# Designing a minibinder for a Demequina septum formation-related protein

The target is a septum formation-related domain-containing protein from Demequina; the sequence may be one domain of it.

Target sequence: MKKWTLAALATTVLALSGCSLLGSGGTVEELQVTVGECVDEASVTEEGEQEIGVLPVVDCAEPHYAEVFHTVQLTDESFPADVVTQAEDACYGAFESYVGIDYAESIYYFTATYPTQGSWDNGDRQIACLLVGEVGEELTGSLKGAAE

The site spans helices, strands and loops, mixing aromatic, aliphatic and acidic side chains. The binder has 69 residues and two helices.

Starting binder: NEMSEEEREMRRIVLYARIILHKPYIRLKVKLEKRIEEGKGADEESIEIMIALYIIKKIMEPLLEYLQQ

Computed backbone of the complex, before any changes:
Amino acid sequence: MKKWTLAALATTVLALSGCSLLGSGGTVEELQVTVGECVDEASVTEEGEQEIGVLPVVDCAEPHYAEVFHTVQLTDESFPADVVTQAEDACYGAFESYVGIDYAESIYYFTATYPTQGSWDNGDRQIACLLVGEVGEELTGSLKGAAE
Amino acid sequence: NEMSEEEREMRRIVLYARIILHKPYIRLKVKLEKRIEEGKGADEESIEIMIALYIIKKIMEPLLEYLQQ
């Protein structure tokens, strides 16, 4: 099984407002994902740095870690103490319309990415809902409408 | 700046644990809600479900706290 770097995504830190102009992939706009995109695990650069909260987009026909099934742009005035609850509720609510079966009945799982205090201070407002397979399972192909 | 490989691995394990536990938690919550609507909320099965939900929640909360550090 490939090394799993989901923790880097779950702790999401990217693109300070100043840093979003400095990094090659570090702007908040470059952190945005789109429904239907497939993503792979983040990797460590040769300098030992890892872009936290950025997952490489890959072709859904290739093996991948996750598939984006929903996104939310948070509109709270300040960083919400309940951001994880908001993310989980939004992803749970969107699951059936994308996959075609209620989450409780599906064999697939989801996880969410969401802002940290640091990424929020730099303009990050995105919740991304990610379809994942069973633990240790890579996905191939899209799960849109899979109904299982 | 950079997490050690051991710390990254631990965070990955914790994330998986939350992902795995979330679905059975939701399934039991839905099952309990249905049983309450049917007037069965005080029977032995409903009590067992409430205990299981409490246990799962008590496992999941510290895992979330770890991931948010």

Nothing here has been made or assayed: structures and binding effects alike are computed. Residues belong to the binder unless marked as the target's, and the starting design is the first running best.

## Variant 1

What happens with asparagine in place of Met3 and isoleucine in place of Arg12?

Prediction: The pair is predicted to be harmful. No reliable binding pose emerges, although neither original residue steadily touches the target, so the contacts leave the loss unexplained.

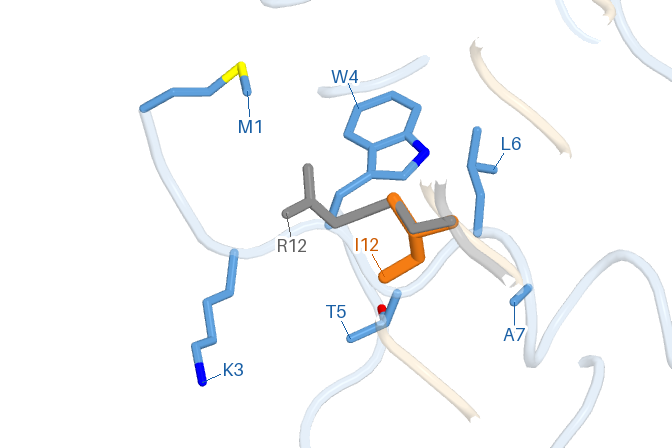
Isoleucine (orange) in place of Arg12 (gray), overlaid on the earlier pose near target Trp4 and Leu6 (blue). The close-ups each come from a single predicted structure, whose polar contacts are dashed; some don't hold up in repeat predictions, and the text doesn't count them.

## Variant 2

How does the binder fare with leucine in place of Arg12 and asparagine in place of Lys23?

Prediction: A large predicted loss follows, with no dependable pose. Lys23, on helix 1, lies against target Tyr103 and Tyr109 and hydrogen-bonds to the target backbone at Ser106 and Tyr108. Asparagine is probably too short to do both, though Leu12 may contribute.

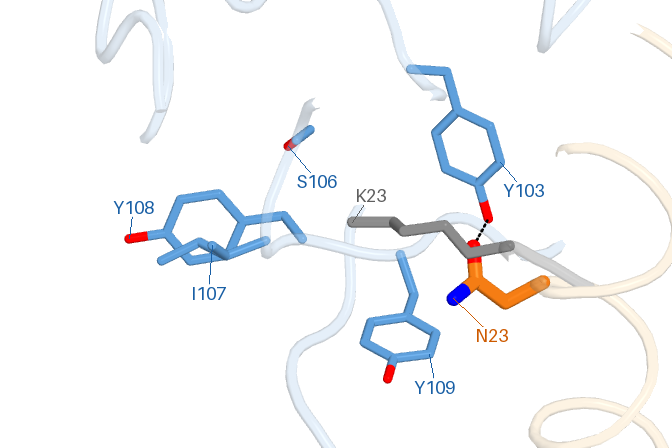
Asparagine in place of Lys23, with target Tyr103, Ser106, Tyr108 and Tyr109.

## Variant 3

What about aspartate in place of Arg11 and glutamate in place of Gln68?

Prediction: These replacements are expected to reduce affinity. Arg11 has no steady partner and Gln68 only grazes target Val84, yet the variant cannot be placed reliably. Added negative charge may suit this acidic target poorly.

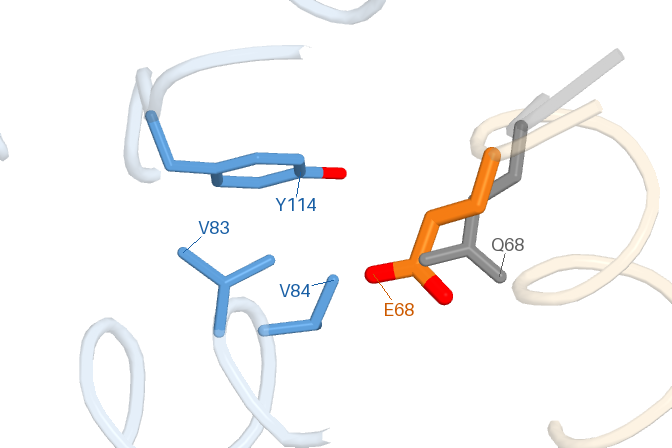
Glutamate in place of Gln68, overlaid on the earlier pose near target Val83 and Val84.

## Variant 4

What follows from valine in place of Leu15 and methionine in place of Ile19?

Prediction: The pair is predicted to be helpful and enters the running best. In a shifted pose, position 19 keeps target Tyr109 and trades target Thr111 for Phe110 and Val132, while Val15 meets target Leu14. Flexible methionine may fit these strands better than branched isoleucine, but neither replacement is tested alone.

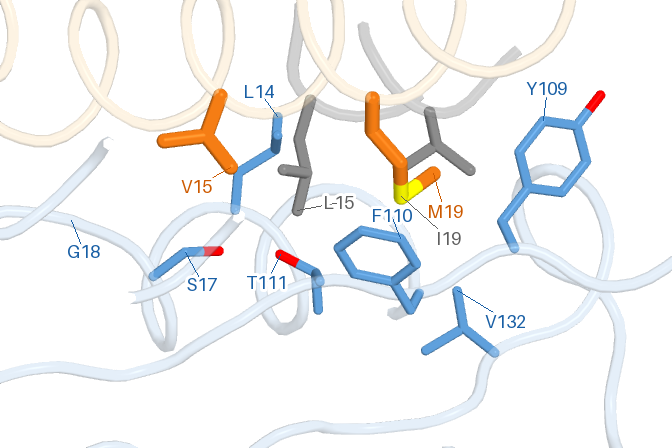
Valine in place of Leu15 and methionine in place of Ile19, with target Leu14, Tyr109, Phe110 and Val132.

## Variant 5

What is the effect of isoleucine in place of both Arg11 and Leu64?

Prediction: The result is a predicted loss. Position 11 stays peripheral and position 64 still meets target Val84. Gln68 gains hydrogen bonds, but Met19 loses target Phe110 and Ile26 loses target Ala104, suggesting that helix 1 sits less snugly.

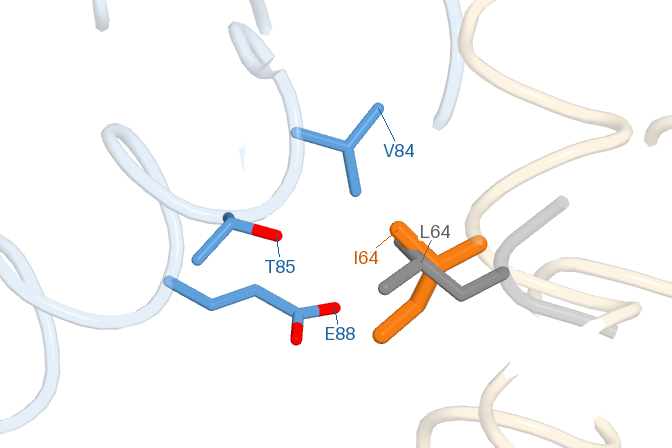
Isoleucine in place of Leu64, with target Val84, Thr85 and Glu88.

## Variant 6

What happens with glutamine in place of Tyr16, tyrosine in place of Arg18 and leucine in place of Ala42?

Prediction: Together they are expected to reduce affinity sharply, leaving no trustworthy pose. Tyr16 rests on target Leu14 and Val135, Arg18 forms a salt bridge with target Glu88, and Ala42 has no steady contact. Disturbing two footholds at once may be the cause.

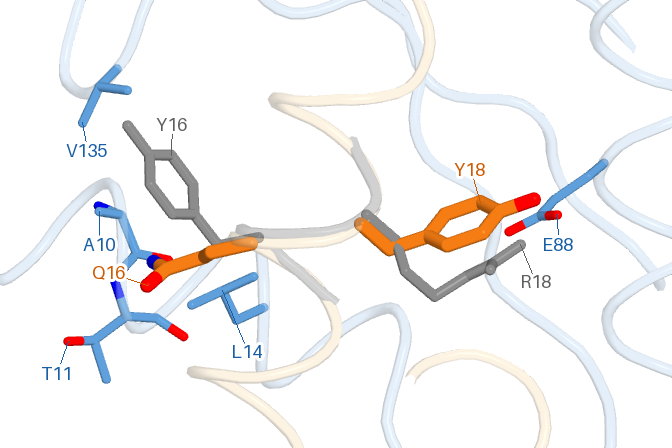
Glutamine in place of Tyr16 and tyrosine in place of Arg18, overlaid on the earlier pose near target Leu14, Glu88 and Val135.

## Variant 7

How do histidine in place of Glu2 and arginine in place of Met60 affect binding?

Prediction: They are expected to enhance affinity, and both are carried forward. His2 removes a negative charge near target Glu49. On helix 2, Arg60 forms a salt bridge with target Glu88, where methionine had no steady partner. Either electrostatic change could account for the gain.

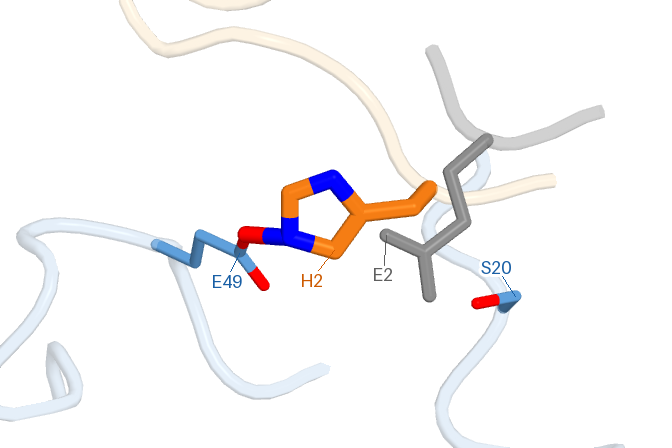
Histidine in place of Glu2, with target Ser20 and Glu49.

## Variant 8

What about leucine in place of Val15 and glutamine in place of Tyr16?

Prediction: This pair is predicted to be very harmful. Position 16 leaves target Val135 as the pose shifts, and Leu15 only brushes target Tyr114. Met19, Ile20 and His22 lose target Phe110, Tyr109 and Tyr92 respectively, suggesting a poorer fit to the aromatic patch.

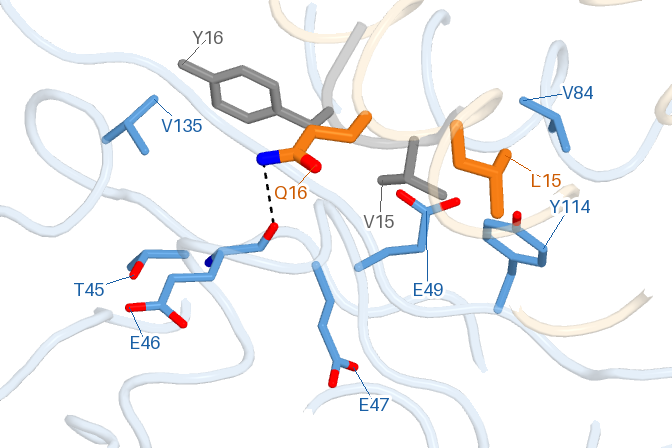
Leucine in place of Val15 and glutamine in place of Tyr16, with target Thr45, Tyr114 and Val135.

## Variant 9

What comes of tryptophan in place of Glu9 and valine in place of Gln68?

Prediction: The predicted loss is large. The pose shifts, and Trp9 finds no steady partner. Val68 still touches target Val84, but its nonpolar side chain cannot reproduce glutamine's hydrogen bonds to the target backbone at Ala81, Val84 and Thr85, a plausible cost.

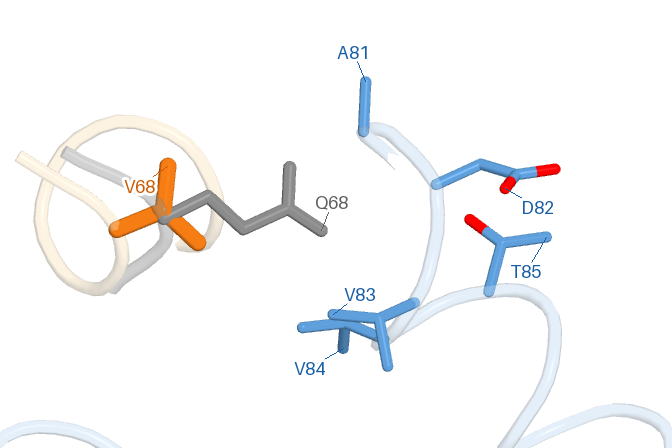
Valine in place of Gln68, with target Ala81, Val84 and Thr85.

## Variant 10

What happens with glutamine in place of both His22 and Lys23, and glutamate in place of Gln68?

Prediction: Affinity is expected to fall steeply. All three new residues form hydrogen bonds, but the pose shifts: position 22 loses target Glu88 and Tyr92, while positions 20 and 23 lose target Tyr109. Hydrogen bonding apparently cannot make up for that packing.

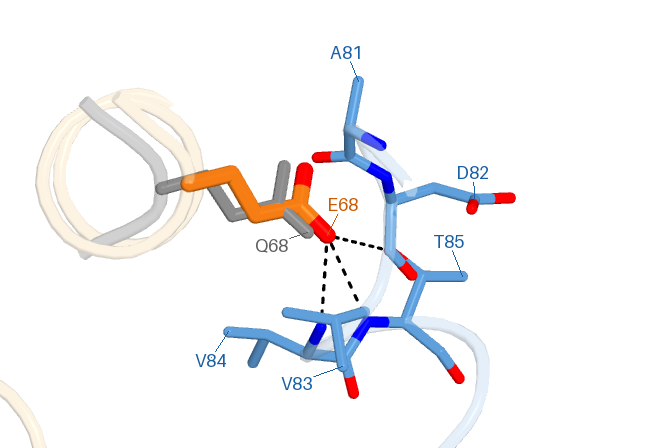
Glutamate in place of Gln68, with target Asp82, Val84 and Thr85.

## Variant 11

How does the binder fare with glutamine in place of Glu6, histidine in place of Arg11 and alanine in place of Lys23?

Prediction: The set is predicted to be strongly harmful, and no reliable pose remains. Glu6 and Arg11 contact little, so suspicion falls on Ala23, which lacks lysine's reach to the target backbone at Tyr103, Ser106 and Tyr108. Its effect is not isolated, however.

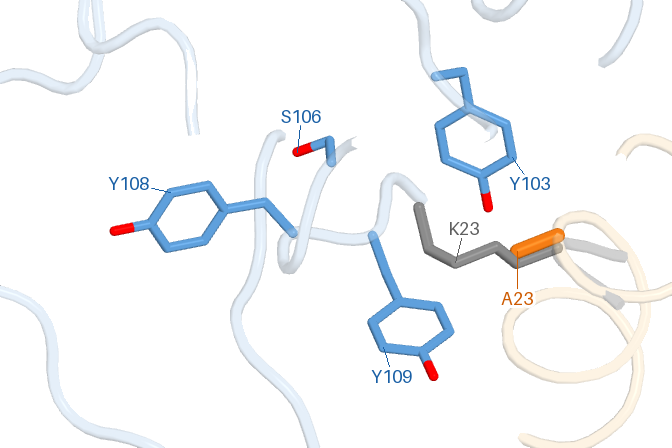
Alanine in place of Lys23, overlaid on the earlier pose near target Tyr103, Ser106, Tyr108 and Tyr109.

## Variant 12

What follows from glutamine in place of Tyr16 and lysine in place of both Arg27 and Val30?

Prediction: A predicted gain makes this the running best. Gln16 keeps target Val135, and Lys27 keeps target Ala104 while giving up arginine's hydrogen bonds. Unlike valine, Lys30 reaches the target, touching its Ala104 and forming a salt bridge with its Asp102. That charge pair may outweigh the lost bonds.

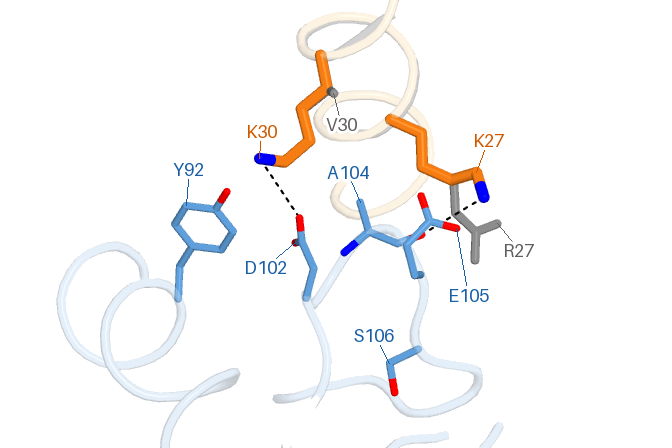
Lysine in place of Arg27 and Val30, with target Asp102, Ala104 and Ser106.

## Variant 13

What does tyrosine in place of Arg18 do alone?

Prediction: It is expected to enhance affinity and joins the running best. Position 18 exchanges its salt bridge with target Glu88 for packing against target Val84. The pose shifts: Gln16 loses target Val135 and Met19 loses target Tyr109 and Val132, but Met3, Glu5 and Arg8 gain target Thr116, Ile52 and Thr27 respectively. This wider footprint may explain the gain. Tyr18 also appears in variant 6, so its value probably depends on the surrounding sequence.

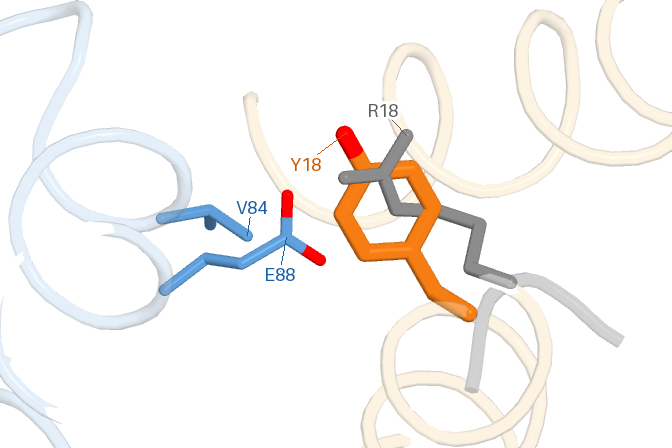
Tyrosine in place of Arg18, with target Val84 and Glu88.

## Variant 14

What about aspartate in place of Glu6 and phenylalanine in place of Met19?

Prediction: The pair is predicted to be harmful. Asp6 loses a faint contact with target Ile52. Phe19 occupies much the same site as methionine, but Met3, Glu5 and Arg8 lose their newly gained contacts. The rigid ring may alter how the helix sits.

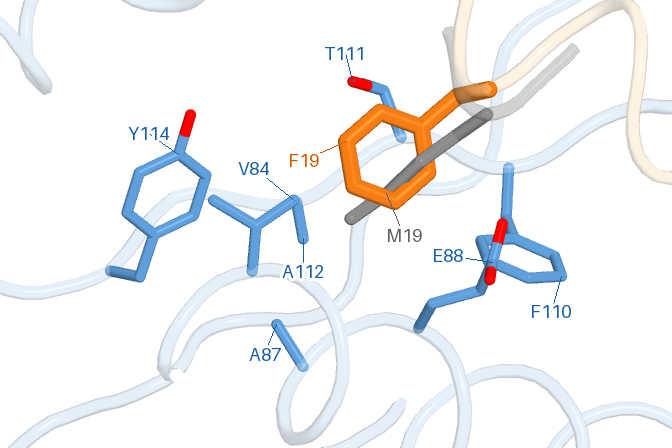
Phenylalanine in place of Met19, with target Glu88, Phe110, Thr111 and Ala112.

## Variant 15

What happens with alanine in place of Met3, histidine in place of Leu64 and valine in place of Leu67?

Prediction: A large loss is predicted. His64 and Val67 keep target Val84 and add hydrogen bonds. However, Ala3 loses target Thr116, and Arg8 loses target Thr27 and its salt bridge with target Glu29, which may matter more.

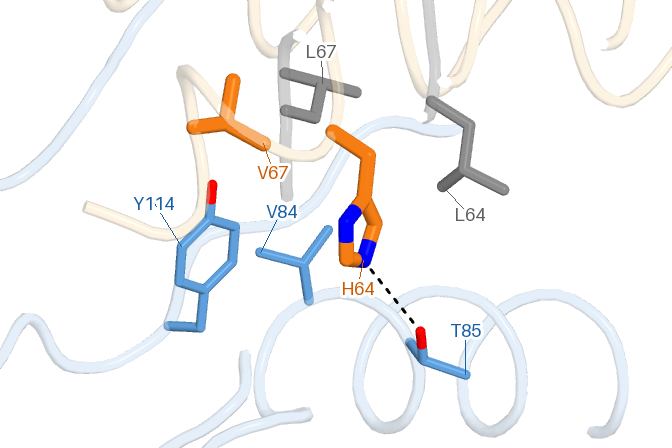
Histidine in place of Leu64 and valine in place of Leu67, with target Val84, Thr85 and Tyr114.

## Variant 16

How do phenylalanine in place of Glu5 and isoleucine in place of Gln68 affect binding?

Prediction: They are predicted to be harmless but no help, so the running best stands. Position 5 moves from target Ile52 to target Ser43, Val44 and Glu51, perhaps offsetting contacts lost nearby. Gln68 only skims the target in the running best, leaving less to lose than in variant 9.

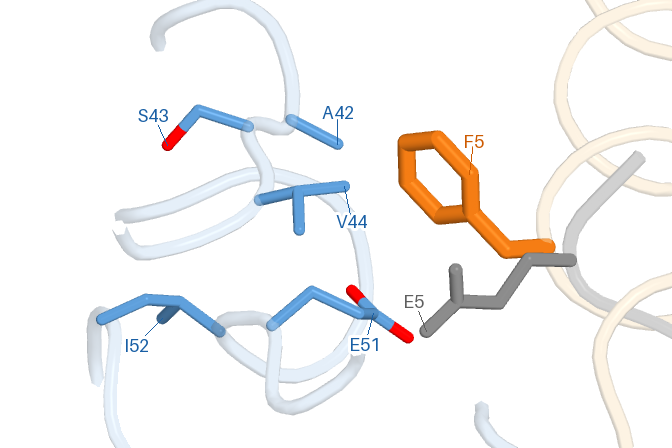
Phenylalanine in place of Glu5, with target Ser43, Val44, Glu51 and Ile52.

## Variant 17

What comes of alanine in place of Glu6 and tyrosine in place of both Arg8 and Leu64?

Prediction: Expected affinity is about unchanged, and none is kept. Position 8 trades its salt bridge with target Glu29 for packing against target Ile52 and Gly53, while Tyr64 adds a hydrogen bond to target Thr85. Ala6 has no steady partner. Gains and losses seem to cancel.

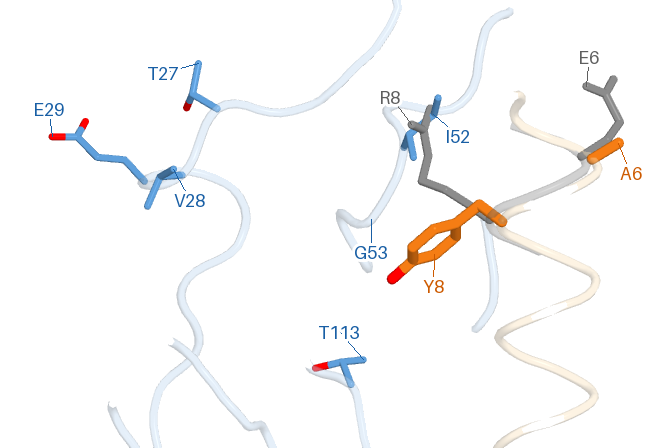
Alanine in place of Glu6 and tyrosine in place of Arg8, with target Glu29, Ile52 and Gly53.

## Variant 18

What follows from leucine in place of Glu5 and methionine in place of Tyr18?

Prediction: These replacements are expected to reduce affinity. Leu5 loses target Ile52, and Met18 leaves target Val84. The shifted pose restores older contacts of Gln16 and Met19 but sheds those of Met3 and Arg8, suggesting that Tyr18 supports the wider footprint.

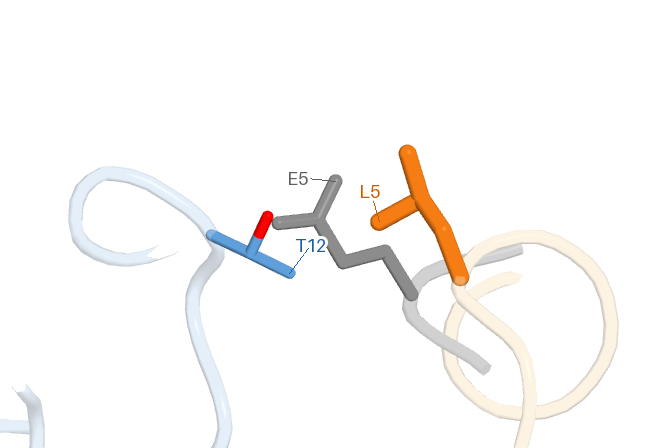
Leucine in place of Glu5 near target Thr12, with the earlier binder overlaid on the new pose.

## Variant 19

What does methionine in place of Arg11 do alone?

Prediction: It is predicted to be very harmful. Arg11 only brushes target Tyr114 and Thr116, yet with Met11, which has no steady contact, the binder adopts a different pose. Direct contacts do not explain this; arginine's charge may help orient the binder on an acidic surface.

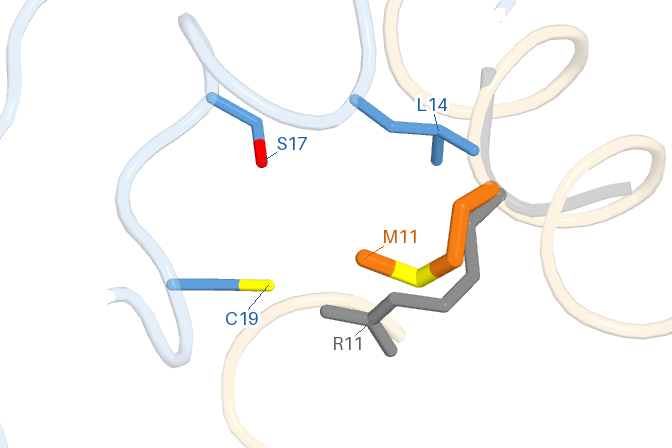
Methionine in place of Arg11 near target Leu14, Ser17 and Cys19, with the earlier binder overlaid on the new pose.

## What this target wants from a binder

The overall best is variant 13, a large predicted gain over the start with a confidently modelled interface. It carries His2, Val15, Gln16, Tyr18, Met19, Lys27, Lys30 and Arg60.

Final binder: NHMSEEEREMRRIVVQAYMILHKPYIKLKKKLEKRIEEGKGADEESIEIMIALYIIKKIREPLLEYLQQ

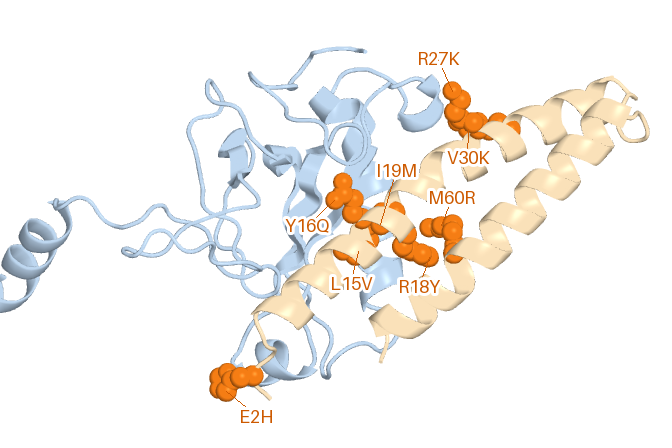
The final complex, with the target pale blue, the binder pale orange and side chains that differ from the start as orange spheres.

The predictions favor an interface carried by helix 1, with tyrosine at 18 against target Val84 and flexible methionine at 19 against target Phe110 to Ala112. Ile20, His22 and Ile26 cover target tyrosines, while the long Lys23 reaches the target backbone at Ser106 and Tyr108. From helix 2, nonpolar Leu64 and Leu67 also cover target Val84.

Around this core, they favor positive side chains: Arg8, Arg12, Lys30 and Arg60 pair with target Glu29, Glu41, Asp102 and Glu88 respectively, although tyrosine appears tolerable at 8.

They argue for keeping Arg11 despite its sparse contacts. Less certainly, since these replacements come in groups, they disfavor shortening Lys23, phenylalanine at 19, methionine at 18, and giving up packing on the target's aromatic residues for hydrogen bonds.